# Design review: a minibinder for a DUF503 domain-containing protein

The target is a DUF503 domain-containing protein from an Actinomycetota bacterium.

Target sequence: MIIAAIKVALHFDQSRSLKQKRSLLKSIIEKLKQRFNASVSEIEDQNLWQKATVGITYVSLTEFQAEKNAVLIRNFIEATGKALISRYEHEIIKIDV

Starting binder sequence: NPELARFSSAFIEMFIENARRQIAQLRAELARSTSPAERERLRREIEAFAQFLRLLLEERRRR

A model of the two together, with the target as the first chain:
């Protein structure tokens, strides 16, 4: 079983309130969940107006597919134009079950 | 499990959510499947996620 874990720090230049940040972030999170069949949640910076730290997890058949999806996820977030990526960290692990 | 011990509690909770969602999706597929080969594949995948979920719940309990 191949598990991917991504930690991404986002900056929202256009956000002027917590409500604005949450709206932009919700749009990104819901699309990530749907497109990548991933679990997605804000895990840090919940009270900041222009920053979010998001955790992303998914399962893949192979390490190659897991790595490819990590690149596609990064590109998708960038393509939204809603946030800047300031940090993108990922780990891919094999769990024998 | 040493690989799981490296992850924050936030990620452990996210892994649990993901595993439970995968099991629910696979059970729904199994319920509507009529192919013996597909049914056997689905049962194996459900078992793999059930074993992973047990490892995750154990990791959460230790914290």
């Amino acid at each position: 079983m191949i598990i991917a874990a991504i930690k991404v720090a986002l900056h929202f230049d256009q956000s002027r309130s917590l409500k604005q940040k949450r709206s932009l972030l919700k749009s990104i999170i819901e699309k990530l969940k749907q497109r990548f069949n991933a679990s997605v949640s804000e895990i840090e910076d919940q009270n900041l107006w222009q920053k979010a730290t998001v955790g992303i997890t998914y399962v893949s058949l192979t390490e190659f597919q897991a790595e490819k999806n990590a690149v596609l996820i990064r590109n998708f977030i960038e393509a939204t134009g809603k946030a800047l990526i300031s940090r993108y960290e990922h780990e891919i692990i094999k769990i024998d079950v | 499990n040493p690989e799981l011990a490296r992850f924050s509690s936030a990620f452990i909770e996210m892994f649990i959510e993901n595993a439970r969602r995968q099991i629910a999706q696979l059970r729904a597929e199994l319920a509507r499947s009529t192919s013996p080969a597909e049914r056997e594949r689905l049962r194996r995948e459900i078992e793999a996620f059930a074993q992973f979920l047990r490892l995750l719940l154990e990791e959460r309990r230790r914290r």

All complexes here are computer models, and the binding outcomes drawn from them are predictions, not measurements.

## 1. p.Met14Ala + p.Phe49Ile + p.Phe52Met

These substitutions are predicted to impair binding severely. In the starting binder, Met14 lies across target strand residues Ser39 to Ser41 and Gly55 to Thr57, while Phe49 and Phe52 cover target Met1 and its hydrophobic neighbors. The variant cannot be placed reliably. Lost nonpolar packing is a plausible cause, but no single substitution can be blamed. The starting design remains the parent.

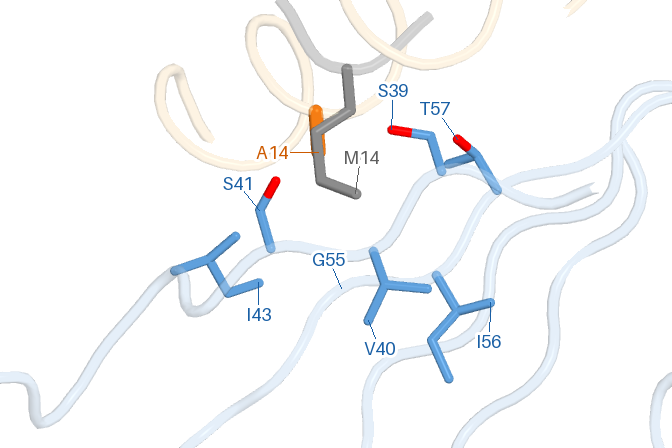
Binder p.Met14Ala, with the old side chain in gray, the new in orange, and target residues including Ser39, Ser41 and Thr57 in blue. The close-ups each come from a single predicted structure, whose polar contacts are dashed; the text follows the consensus of the predictions, so the two can differ.

## 2. p.Phe7Gln + p.Phe52Leu

The predicted effect is strongly negative. The parent's loop residue Phe7 rests against target Ala5, Glu91 and Ile93, and its Phe52 against target Met1, Ile3 and Ile95. Removing both rings may leave too little hydrophobic contact, although the modeled complex is too uncertain to show it.

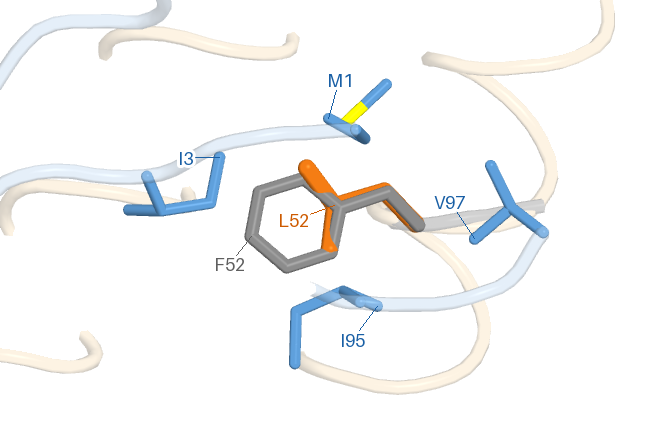
Binder p.Phe52Leu, overlaid on the parent's pose beside target Met1, Ile3, Ile95 and Val97.

## 3. p.Glu3Arg + p.Met14Ser + p.Phe52Gln

This design is predicted to bind far more weakly. Binder Glu3 only grazes the target, whereas Met14 and Phe52 pack against its strands. Making those two polar seems the likelier problem, but there is no dependable model of the new contacts.

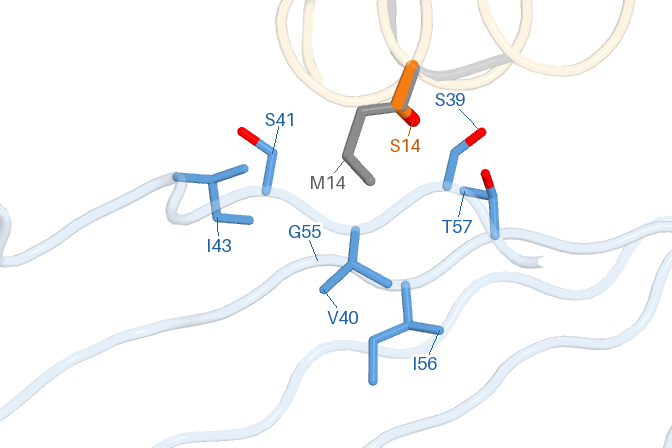
Binder p.Met14Ser, overlaid on the parent's pose near target Ser39, Ser41 and Thr57.

## 4. p.Ala48Asp

This substitution is expected to help. Ala48, in the binder's second helix, scarcely reaches target Met1 and Val97, while Asp48 packs against that valine. The longer side chain may simply close a gap, as no salt bridge appears that would credit its charge. This design becomes the parent.

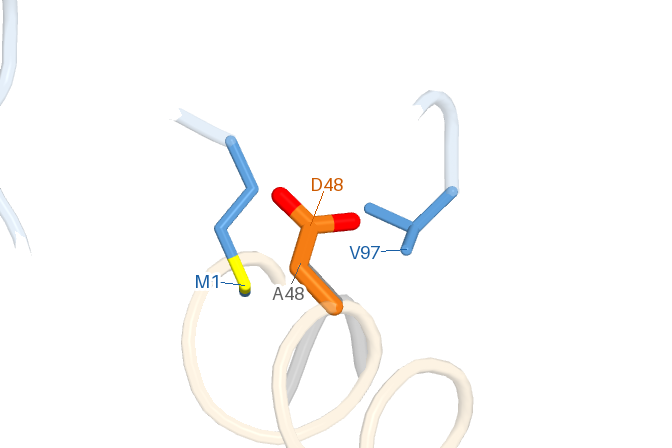
Binder p.Ala48Asp beside target Met1 and Val97.

## 5. p.Phe49Val

Valine here is predicted to diminish binding. Binder Phe49 spans target Met1 and Val59, but Val49 reaches only the methionine. A hydrogen bond gained between binder Gln25 and target Asn37 apparently does not compensate. Because the substitution stands alone, it is good evidence that this position benefits from a large hydrophobic side chain.

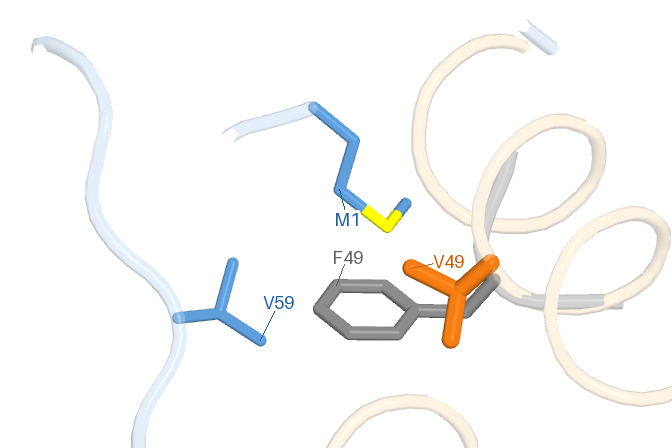
Binder p.Phe49Val beside target Met1 and Val59.

## 6. p.Glu40Ala + p.Asp48Ala + p.Phe52Val

Together these are expected to hurt. Binder position 40 has no lasting target contact either way. Ala48 trades target Val97 for Met1, undoing the favorable substitution of design 4. Binder Val52 keeps the ring's partners with less bulk, while binder Leu4 and Ala10 lose target Ile95 and Ile43, respectively. The reversion probably contributes, but its share is unknown.

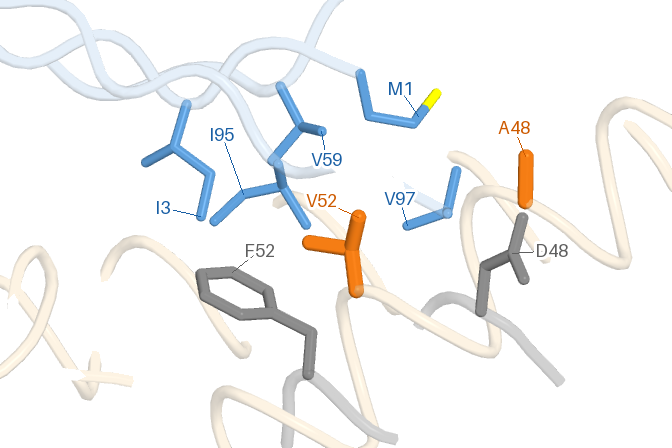
Binder p.Asp48Ala + p.Phe52Val near target Met1, Ile3, Ile95 and Val97.

## 7. p.Glu17Asp + p.Asn18Ala + p.Gln25Ser

The predicted effect is negative. Binder Asp17 preserves a hydrogen bond to target Ser39, while Ala18 gives up its own and meets target Thr57 and Tyr58. Binder position 25 stays marginal. Elsewhere, binder Arg21 approaches the like-charged target Lys33, and binder Phe7 and Ala10 lose contacts. These shifts may contribute, but none clearly explains the result.

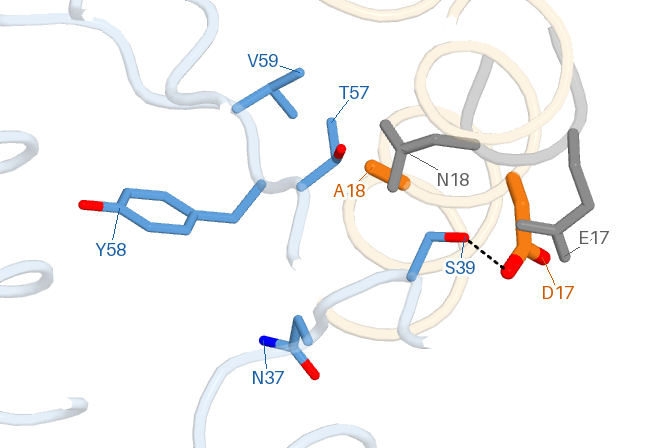
Binder p.Glu17Asp + p.Asn18Ala near target Ser39, Thr57 and Tyr58.

## 8. p.Arg6Phe + p.Phe52Tyr

Predicted binding is essentially unchanged. Binder Arg6 forms a salt bridge with target Glu91, whereas Phe6 finds no steady partner. Binder Tyr52 covers target Met1, Ile3 and Ile95 as phenylalanine does. Either the salt bridge matters little or the substitutions offset each other. Design 4 remains the parent.

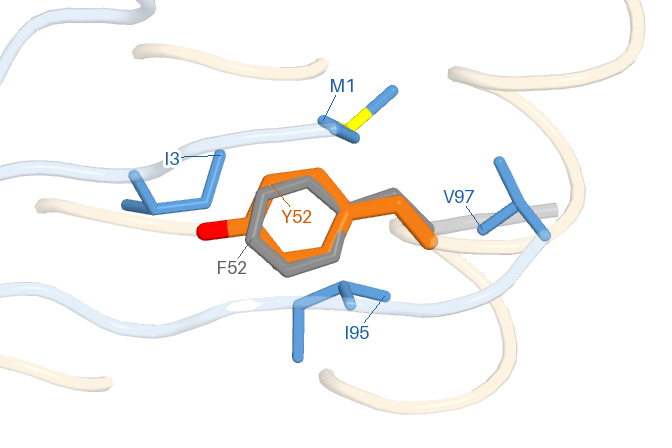
Binder p.Phe52Tyr beside target Met1, Ile3, Ile95 and Val97.

## 9. p.Phe7Leu + p.Phe11Leu

This pair is predicted to diminish binding sharply. The parent's Phe11 covers target Ala5, Ile6, Lys7, Ile43 and Gly55, next to the patch under binder Phe7. Broad rings can fill the space above small residues such as alanine and glycine, and leucines may do so less well in this parent. No trustworthy complex emerges to confirm that.

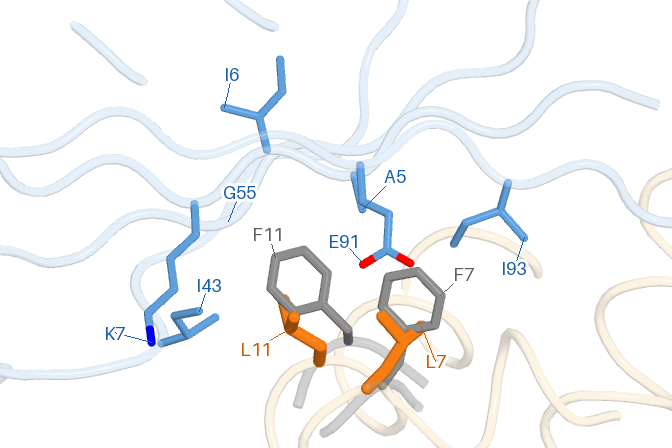
Binder p.Phe7Leu + p.Phe11Leu near target Ala5, Ile43, Gly55 and Ile93.

## 10. p.Asn18Ala + p.Phe52Leu

This pair is predicted to improve binding. Binder Leu52 retains target Met1, Ile3 and Ile95 and adds Val59 and Val97, suggesting that it settles well among these aliphatic side chains. Binder Ala18 exchanges the hydrogen bond to target Ser39 for packing against Tyr58. Binder Met14 also gains a backbone hydrogen bond with target Thr57, perhaps because the helix sits closer.

Both substitutions appear earlier with other partners, in designs 2 and 7, so an unfavorable combination does not rule out its members. Neither is isolated here, and both carry forward in the new parent.

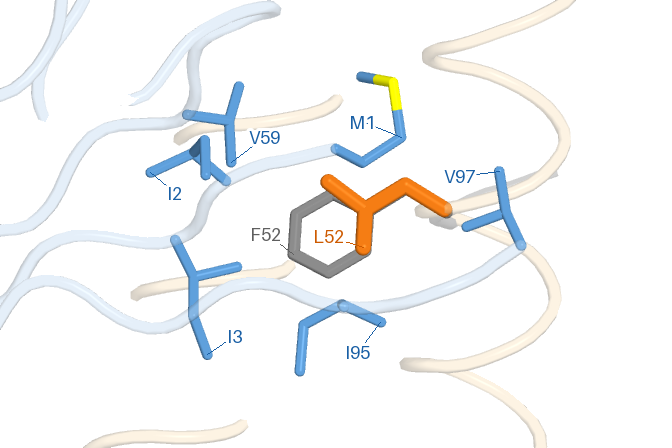
Binder p.Phe52Leu, with the old binder overlaid on the new pose, near target Met1, Ile3, Val59, Ile95 and Val97.

## 11. p.Phe15Leu + p.Ala18Met + p.Leu55Met

These substitutions are expected to hurt greatly. The parent's Phe15 covers target Ile3, Ala4, Ala5 and Thr57, its Ala18 meets target Tyr58, and its Leu55 meets target Val97. Methionine may crowd the space that alanine occupies, but the variant has no reliable placement, so the cause stays open.

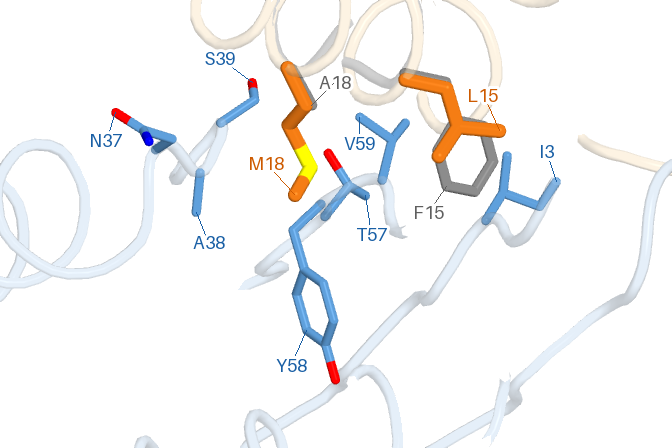
Binder p.Phe15Leu + p.Ala18Met, overlaid on the parent's pose near target Ile3, Ser39, Thr57 and Tyr58.

## 12. p.Ala10Leu + p.Gln22Thr + p.Gln25Ala

This design is predicted to bind more tightly. Binder Leu10 reaches target Ile43, where the parent's alanine has no steady contact. Binder Thr22 maintains packing against target Val59, and Ala25 largely withdraws from target Asn37. The added hydrophobic contact is the most visible explanation, though it is not tested alone. All three substitutions pass into the new parent.

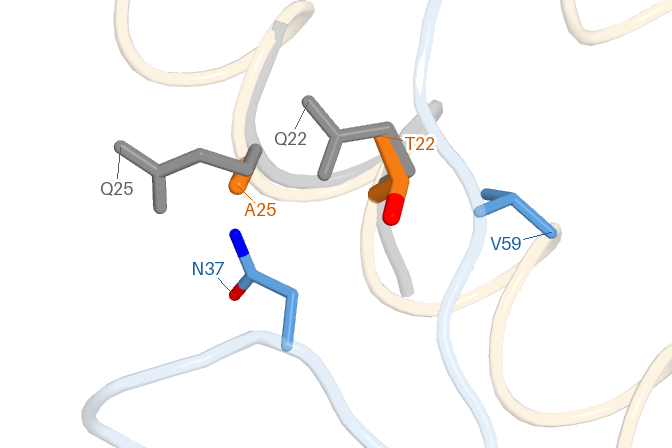
Binder p.Gln22Thr + p.Gln25Ala beside target Asn37 and Val59.

## 13. p.Phe7Leu + p.Phe11Leu + p.Leu52Phe

The predicted effect is roughly neutral, and the parent stays. Binder Leu7 and Leu11 only brush the target, and Leu10 loses target Ile43. Binder Phe52 keeps the leucine's partners, while Asn1 gains a hydrogen bond to the backbone of target Asp96. The same leucine pair is very costly in design 9, so its effect appears to depend on the surrounding sequence. The contacts do not fully explain this tolerance.

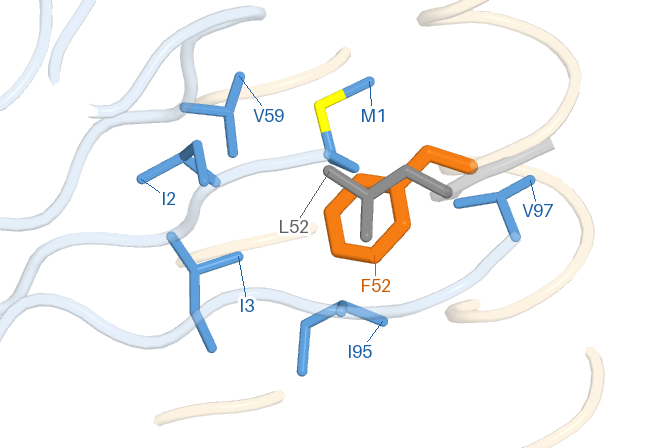
Binder p.Leu52Phe among target Met1, Ile3, Val59, Ile95 and Val97.

## 14. p.Glu3Ala

This substitution is expected to make little difference and is not kept. Binder Glu3 leans on target Ile93 and Ile95, which alanine hardly reaches. Packing from this loop position therefore seems dispensable.

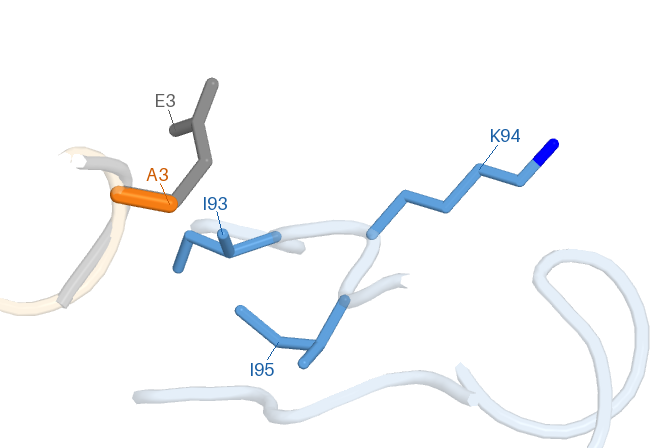
Binder p.Glu3Ala beside target Ile93, Lys94 and Ile95.

## 15. p.Leu4Met + p.Leu10Ile + p.Leu52Asp

The combination is predicted to impair binding greatly. The parent's Leu4 and Leu10 touch target Ile95 and Ile43, respectively, and their replacements stay hydrophobic. Binder Asp52 brings a charge to the nonpolar patch around target Ile3 and Val59, where shedding water would be costly. That makes it a suspect, but without a credible complex the blame cannot be assigned.

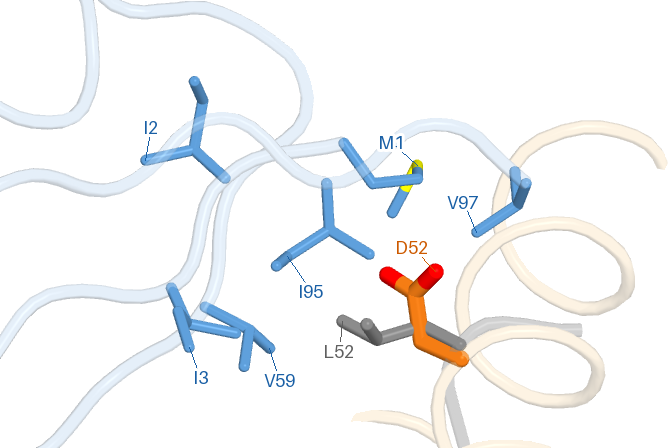
Binder p.Leu52Asp, overlaid on the parent's pose near target Met1, Ile3, Val59 and Ile95.

## 16. p.Glu13Asp + p.Ala18Gln + p.Gln51Arg

This design is predicted to bind much more weakly. Binder position 13 stays off the interface, and Arg51 keeps the contact with target Val97. Binder Gln18 leaves target Tyr58 to hydrogen-bond with the backbone at Asn37 and Ser39, while binder Met14 loses its backbone hydrogen bond with target Thr57. As in design 11, a long side chain at position 18 may unsettle the helix, here despite new hydrogen bonds.

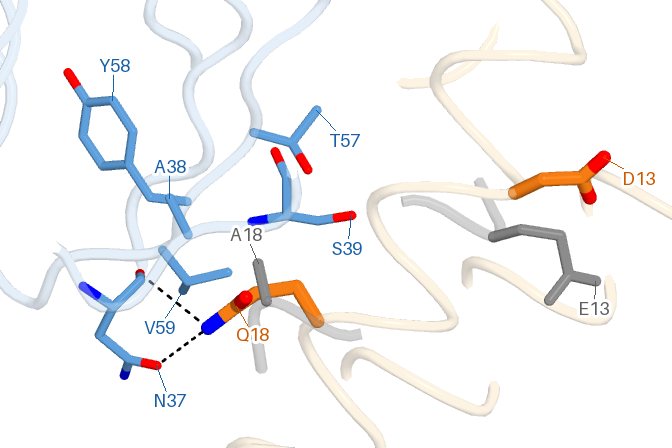
Binder p.Glu13Asp + p.Ala18Gln with target Asn37, Ala38, Ser39 and Tyr58.

## 17. p.Phe15Leu + p.Asp48Lys + p.Leu52Asp

Predicted binding stays about level, and the parent is retained. Binder Leu15 keeps target Ile3 and Thr57, Lys48 makes only glancing contact, and Asp52 touches just target Met1. Binder Leu55 and Leu56 now also meet that methionine and may partly compensate. The thinner contacts do not readily explain the result, which cautions against blaming Leu15 or Asp52 alone for designs 11 and 15.

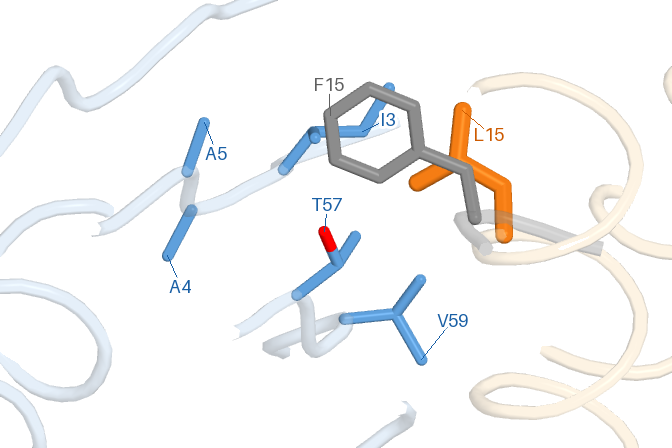
Binder p.Phe15Leu beside target Ile3, Ala4, Ala5 and Thr57.

## The resulting binder and what the target favors

Design 12 is the best overall and is predicted to bind far more tightly than the start. It carries p.Ala10Leu + p.Asn18Ala + p.Gln22Thr + p.Gln25Ala + p.Ala48Asp + p.Phe52Leu.

Final binder sequence: NPELARFSSLFIEMFIEAARRTIAALRAELARSTSPAERERLRREIEDFAQLLRLLLEERRRR

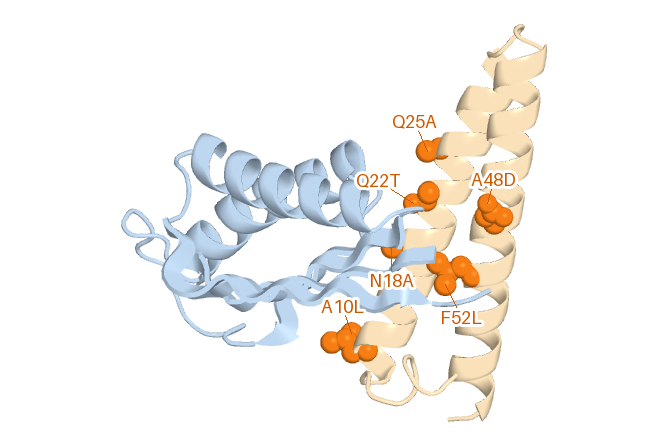
The final complex, with the target in pale blue, the binder in pale orange, and side chains that differ from the start as orange spheres.

The predictions favor a mostly hydrophobic binder face laid across the target's strands. On the first helix, that means Leu10 against target Ile43, Phe11 and Phe15 over target Ala5 and Thr57, and a long, nonpolar Met14 across target Ser39 to Ser41. A small residue at binder position 18, facing target Tyr58, is preferred. Support for each of these comes from combined substitutions.

On the second helix, the predictions favor a large Phe49 and an aliphatic Leu52 over the patch around target Met1 and Val59, with aspartate preferred to alanine at binder position 48. Positions 48 and 49 have the cleanest evidence. Binder Glu3 looks expendable, and the Arg6 salt bridge may be too.

The predictions argue against shrinking binder Phe49, shortening Met14 or placing a long side chain at position 18. Removing the rings at binder positions 7 and 11 together, or making position 52 polar, is risky: each is tolerated in one setting, but neither accompanies a predicted gain.